Mutational analysis of a minibinder against a phenylacetate degradation protein

The target is a phenylacetate degradation protein from Aneurinibacillus.

Target sequence: MLSETETHRRYREQITRYVSRDPYARHLGIRLVELGEGTAVAEVDVREEMLNAHGTTHGAVIFALADFAFAAACNSYGRPCVALSMNVQYMAPSGKGARLRAVATEKKKTARAGFYQIEVEHDGESIALLDAVAYRKSGFFLEEIGQNAANEE

Starting binder sequence: GSEELVSRVFPDPRDLEALIQFAMRFPEMSDEDLEEFVRDYIEYKLGVSVSDSEIREIVRAIRAEAARRRQ

This is the structural model for those sequences.
């Protein structure tokens, strides 16, 4: 059986393609910049339709960006993960034309749980901080990972 | 009892509620897997240390409440 590090390393490209197919992320223009072991970086450029009535970036857009980064990070080992909770602290505003960057980092991973922090930045300043809990399901969302993992044992 | 243990571990009732809803969402999960997940949640997310017997008692309470809600 491949370790999770070996699974990530061997299938990183396939995992990246899989998580990047997120149709809601694509609709918003969210892009995956980097995928590592339990880590991910995602970006979005804030458009006019993403603003609240006061002309600042809608909190829902910030949340969606962070959610995508979290999903990429927790799925980075090829196992399907289900989000159980996400908590957000909105710390600073941003506006039209901002490039927002979400950095998801694994804080703890066990057989069934993953605990993540997501920091959303604009111009190097934190504008939101999130904590997330994932349930880690059995199996792999890519069939070839399960077949090759068994063969490597 | 169970009520005293639950009140100590979950001073914010939203955490216990989340775990009950989780157990209802994934009823096929073994008691062992649920115990492991609940322990991780309590110890890491809530920062509370619990014994093996306390975790089993908490999981039993979660399962009982989840079952009651399905009726």

Every structure and effect described here is predicted, and none rests on a binding measurement.

Variant 1. F22Y/F26L/E36K/K45A is applied to the starting binder, the initial working design. Binder F22 lies against target L84 and Y135, F26 against target V82 and Y135, and K45 against target V133, while E36 grazes target A111 and R112. Computed against the working design, the variant is strongly negative for binding and is discarded. It has no reliable docked structure, and no single mutation can be blamed.

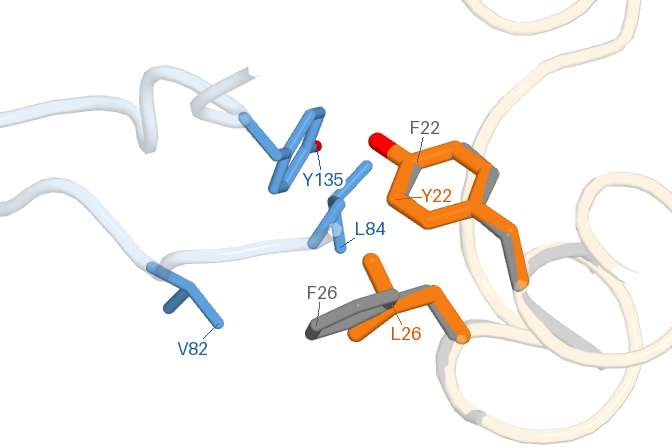
F22Y and F26L overlaid on the earlier design's pose near target V82, L84 and Y135, with old side chains gray, new ones orange and target residues blue. Only one of the repeated predictions is pictured each time, with dashes for its possible hydrogen bonds; some don't hold up in repeat predictions, and the text doesn't count them.

Variant 2. M29I changes a binder loop residue that rests on target Y135. The predicted annotation is strongly affinity-enhancing, and the variant becomes the working design. I29 keeps the Y135 contact, while binder E36 now meets target R112, and binder F37 and Y41 reach target V133. The stiffer, branched isoleucine may help seat neighboring helix 3.

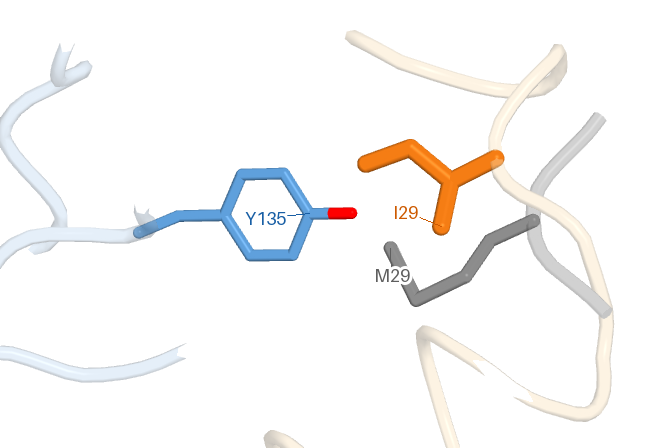
M29I beside target Y135.

Variant 3. A18V enlarges a residue in binder helix 2 that only brushes target L84. Modelled recognition of the target is much poorer, and the mutation is not kept. V18 still hardly reaches L84. Binder F26 gains contact with target Y135, but binder E36 loses target R112 and binder Y41 loses target L84. With these neighbors, the added bulk may shift the binder unfavorably.

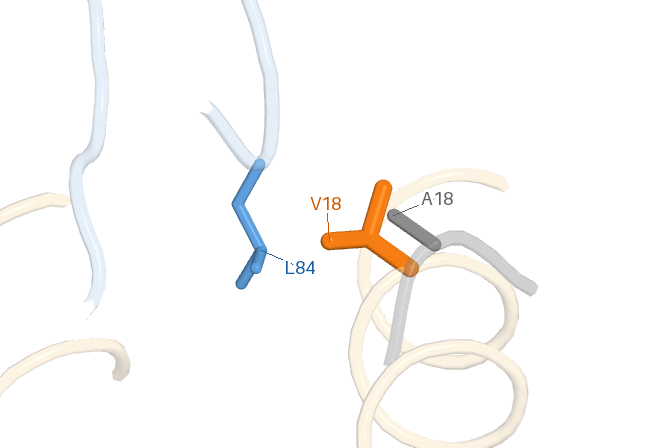
A18V beside target L84.

Variant 4. A18V/F22L/E36D/D40A alters binder helices 2 and 3. A18 skims target L84, F22 covers target L84 and Y135, and E36 leans on target R112. D40 hydrogen-bonds to target T110 and also touches A113 and F115. The computed comparison is positive for binding, and all four mutations enter the working design. V18 now rests on L84, and L22 keeps the partners of F22. D36 hydrogen-bonds to T110 and the R112 backbone, and A40 contacts F115. The smaller L22 may make room for the valine that was unfavorable alone, although this variant cannot apportion credit.

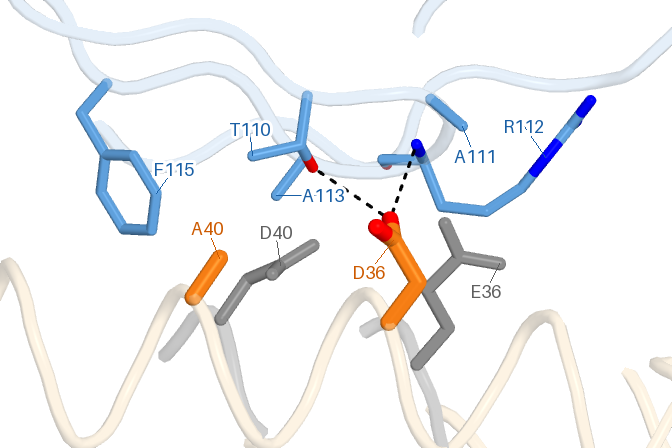
D40A and E36D near target T110, A111, R112, A113 and F115.

Variant 5. Y41I replaces a tyrosine in binder helix 3 that spans target F115 and V133. It is annotated as sharply affinity-reducing in the prediction and is set aside. I41 retains F115 but loses V133, while binder D36 picks up target A111. Isoleucine is probably too short to cover the same strand surface as the ring.

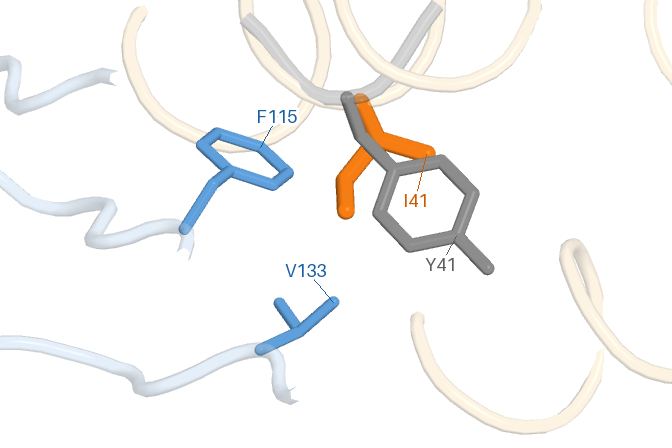
Y41I near target F115 and V133.

Variant 6. Y41W places a larger ring at the same binder position, over target F115 and V133. Predicted recognition is poorer, and tyrosine stays. W41 touches target L84 and V133 but leaves F115. Binder F26 also loses target V82, and binder K45 loses F115. The indole appears to fit less well than tyrosine, though it costs less than isoleucine.

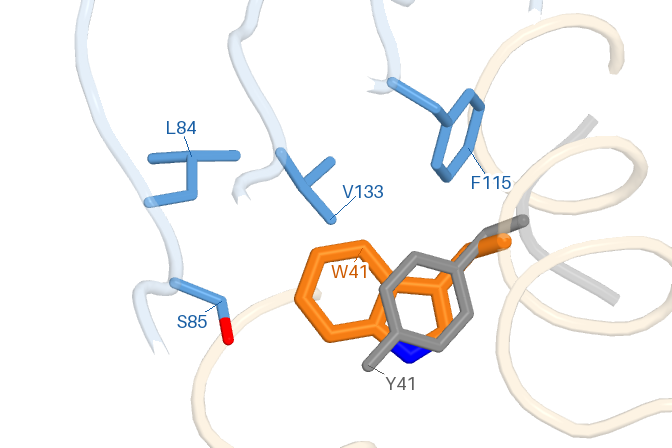
Y41W near target L84, S85, F115 and V133.

Variant 7. A40D restores the original aspartate where binder A40 sits against target F115. Relative to the working design, the computed result is strongly negative for binding, so alanine remains. D40 regains its hydrogen bond to target T110, but binder D36 loses its bonds to T110 and the target R112 backbone, and binder Y41 loses F115. Two carboxylates one helical turn apart probably repel each other and compete for T110.

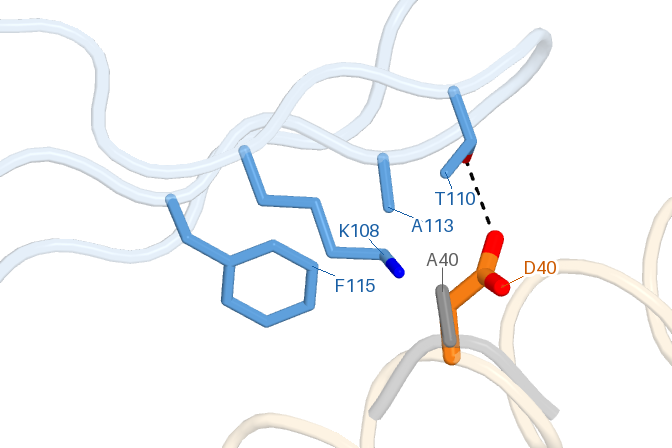
A40D near target K108, T110, A113 and F115.

Variant 8. In L22V/F37M/A40S/Y44R, the affected binder residues are L22 (on target L84 and Y135), F37 (on target L84, R112, A113, A134 and Y135), A40 (on target F115) and Y44 (on target K108 and F115). The set is predicted to be strongly affinity-reducing and is dropped. V22 and S40 keep their partners, and R44 exchanges K108 for target K107, but M37 holds only A113. Binder D36 loses its hydrogen bonds, and binder I29 moves from Y135 to R112. Losing the central ring is a plausible cause, though it is not isolated.

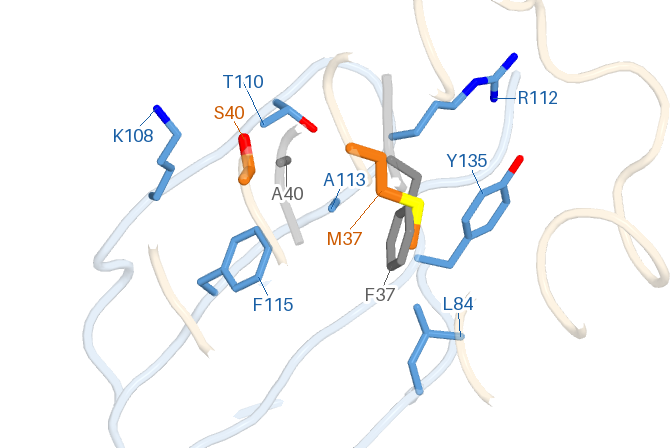
F37M and A40S near target L84, K108, T110, R112, A113, F115 and Y135.

Variant 9. V18A/L22A/R25E/D36Q alters binder V18 and L22, which share target L84, and binder R25, at the fringe of target V82, A83 and L84. It also replaces binder D36, which hydrogen-bonds to target T110 and R112. Modelled recognition is far poorer, and the working design stands. No dependable complex emerges, perhaps because the hydrophobic cover on L84 and the polar anchor are disturbed together.

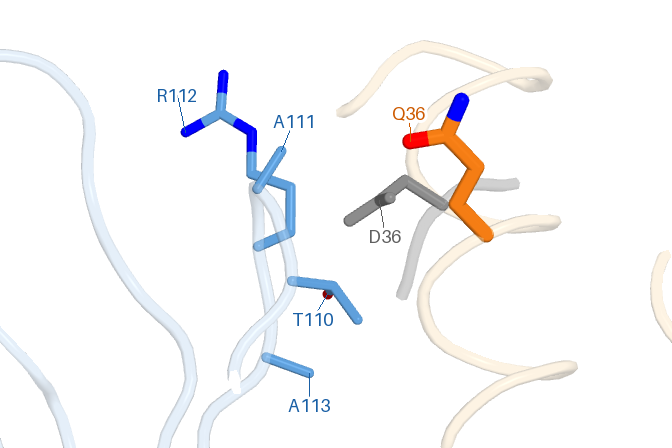
D36Q near target T110, A111, R112 and A113.

Variant 10. I29V/D33E/F37L/Y41E changes binder I29 on target Y135 and binder D33, which forms a salt bridge with target R112. It also changes binder F37 and Y41, which lie across the target strands from L84 to F115. The computed effect is heavily negative for binding, and the variant is rejected. Its placement on the target is uncertain. Removing both rings and putting a charge beside nonpolar F115 and V133 may contribute.

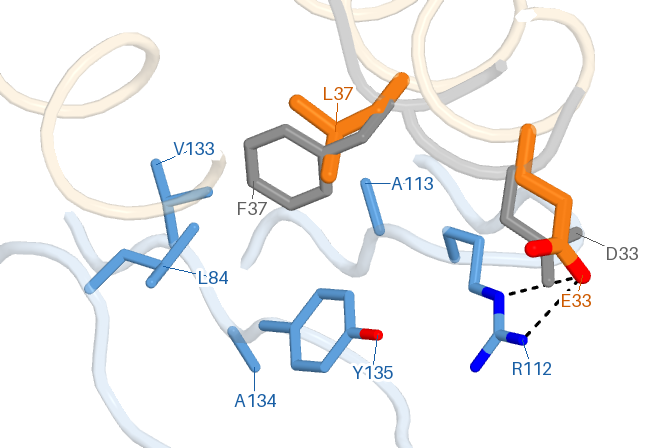
F37L and D33E near target L84, R112, A113, V133, A134 and Y135.

Variant 11. I29E/D33N/F37I/Y41L revisits those binder positions: I29 on target Y135, D33 paired with target R112, and the F37 and Y41 rings over the target strands. The predicted annotation is strongly affinity-reducing, and nothing is carried forward. E29 forms a salt bridge with R112 and a hydrogen bond to Y135, while N33 merely touches R112. I37 loses target L84 and A134, and L41 only grazes target F115. Binder K45 leaves target F115 and V133, and binder F26 leaves target V82. The new polar bonds apparently cannot offset the lost nonpolar contact.

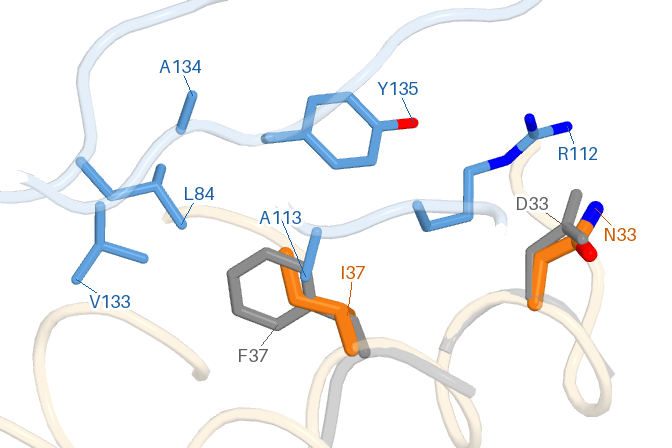
F37I and D33N near target L84, R112, A113, V133, A134 and Y135.

Variant 12. I29W/A40V/Y41I/K45V replaces binder I29 on target Y135, binder A40 on target F115, and binder Y41 and K45, both on target F115 and V133. Recognition is predicted to be much poorer, and the working design is unchanged. The model settles on no trustworthy arrangement. Y41I is already costly alone, so the effects of the other mutations remain unknown.

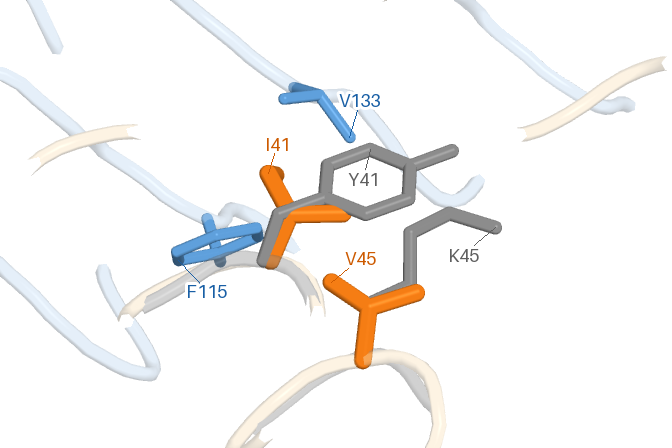
K45V and Y41I overlaid on the earlier design's pose near target F115 and V133.

Variant 13. R25L removes a charge from binder helix 2, where R25 just skirts target V82, A83 and L84. Computed against the working design, it is essentially flat for binding, and arginine is retained. L25 makes only marginal contact with L84, and binder F37 gains target V133. The position seems too peripheral for this exchange to matter.

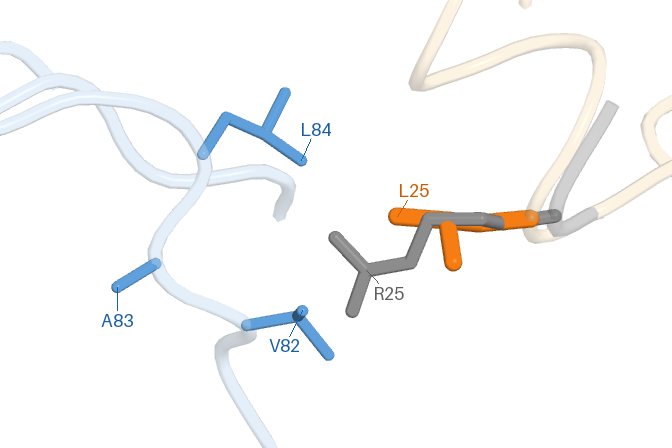
R25L near target V82, A83 and L84.

Variant 14. L22N/F26W/D33Q/K45M affects binder L22 (on target L84 and Y135), F26 (on target V82, Y135 and K137), D33 (paired with target R112) and K45 (on target F115 and V133). The prediction marks it as severely affinity-reducing, and it is not adopted. No credible binding mode is found. A polar amide beside L84 and the loss of the charge facing R112 are possible causes.

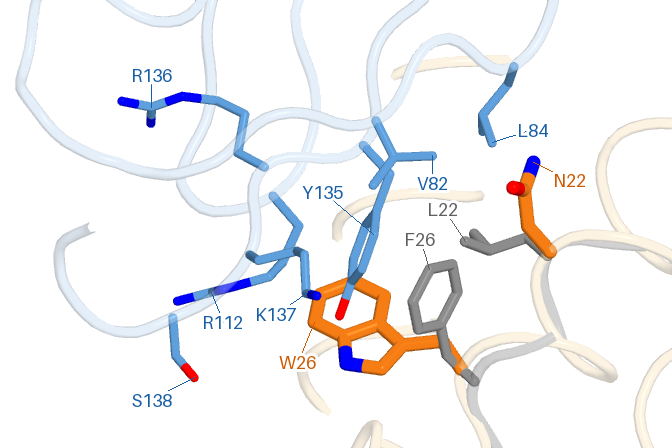
F26W and L22N overlaid on the earlier design's pose near target V82, L84, R112, Y135, R136, K137 and S138.

Variant 15. F26Y/I29Q/Y41H/Y44R changes binder F26 and I29, which share target Y135, and binder Y41 and Y44, which share target F115. Modelled recognition is far weaker, and the variant is discarded. The docking is too uncertain to read contacts from. Each mutation adds polarity, which probably suits these aromatic target patches poorly.

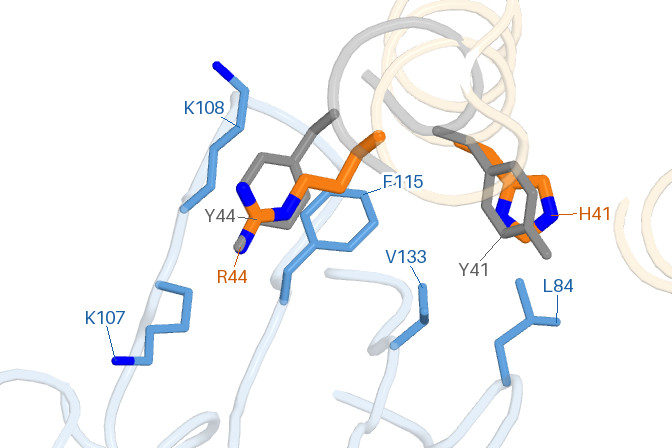
Y44R and Y41H near target L84, K107, K108, F115 and V133.

Variant 16. D36M replaces the binder aspartate that hydrogen-bonds to target T110 and the R112 backbone. The computed change is strongly negative for binding, so aspartate stays. M36 makes neither bond and only brushes target A111. This target loop appears to favor a short hydrogen-bond acceptor over a long nonpolar chain.

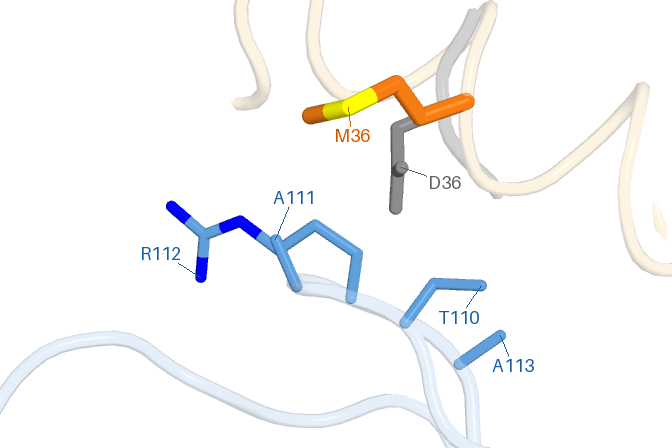
D36M near target T110, A111, R112 and A113.

The best design overall is variant 4, which carries A18V/F22L/M29I/E36D/D40A. It is predicted to bind far better than the starting binder, with a confidently modelled interface.

Final binder sequence: GSEELVSRVFPDPRDLEVLIQLAMRFPEISDEDLEDFVRAYIEYKLGVSVSDSEIREIVRAIRAEAARRRQ

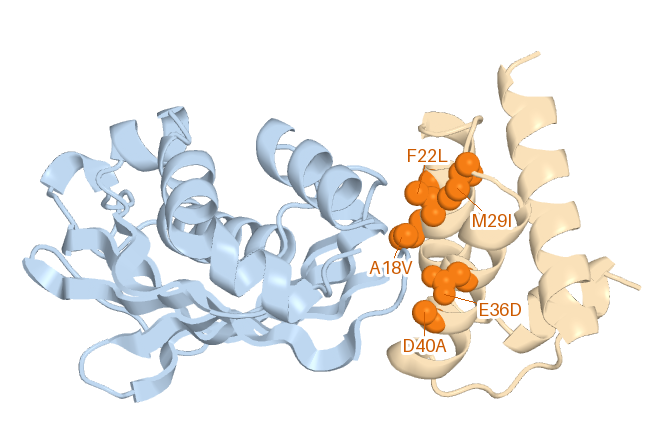
The final complex, with the target pale blue, the binder pale orange and side chains that differ from the start as orange spheres.

The predictions favor nonpolar cover for the target strands, paired with acidic residues at the adjacent loop. Binder F37 is central, spanning target L84, R112, A113, A134 and Y135, although it is only ever changed alongside other residues. At binder position 41, tyrosine bridges target F115 and V133 and outperforms both isoleucine and tryptophan, with binder Y44 and K45 extending the patch. Around target L84 and Y135, the favored binder residues are V18 together with L22, the F26 ring, and isoleucine rather than methionine at 29.

At the target loop, the models favor binder D36 bonding to T110 and the R112 backbone, with a small, uncharged A40 beside it and binder D33 paired with the R112 side chain. Binder position 25 accepts either arginine or leucine. The predictions disfavor a second aspartate at 40, methionine at 36, and valine at 18 without its accompanying mutations, as well as combinations that remove the helix 3 rings or make the nonpolar face more polar.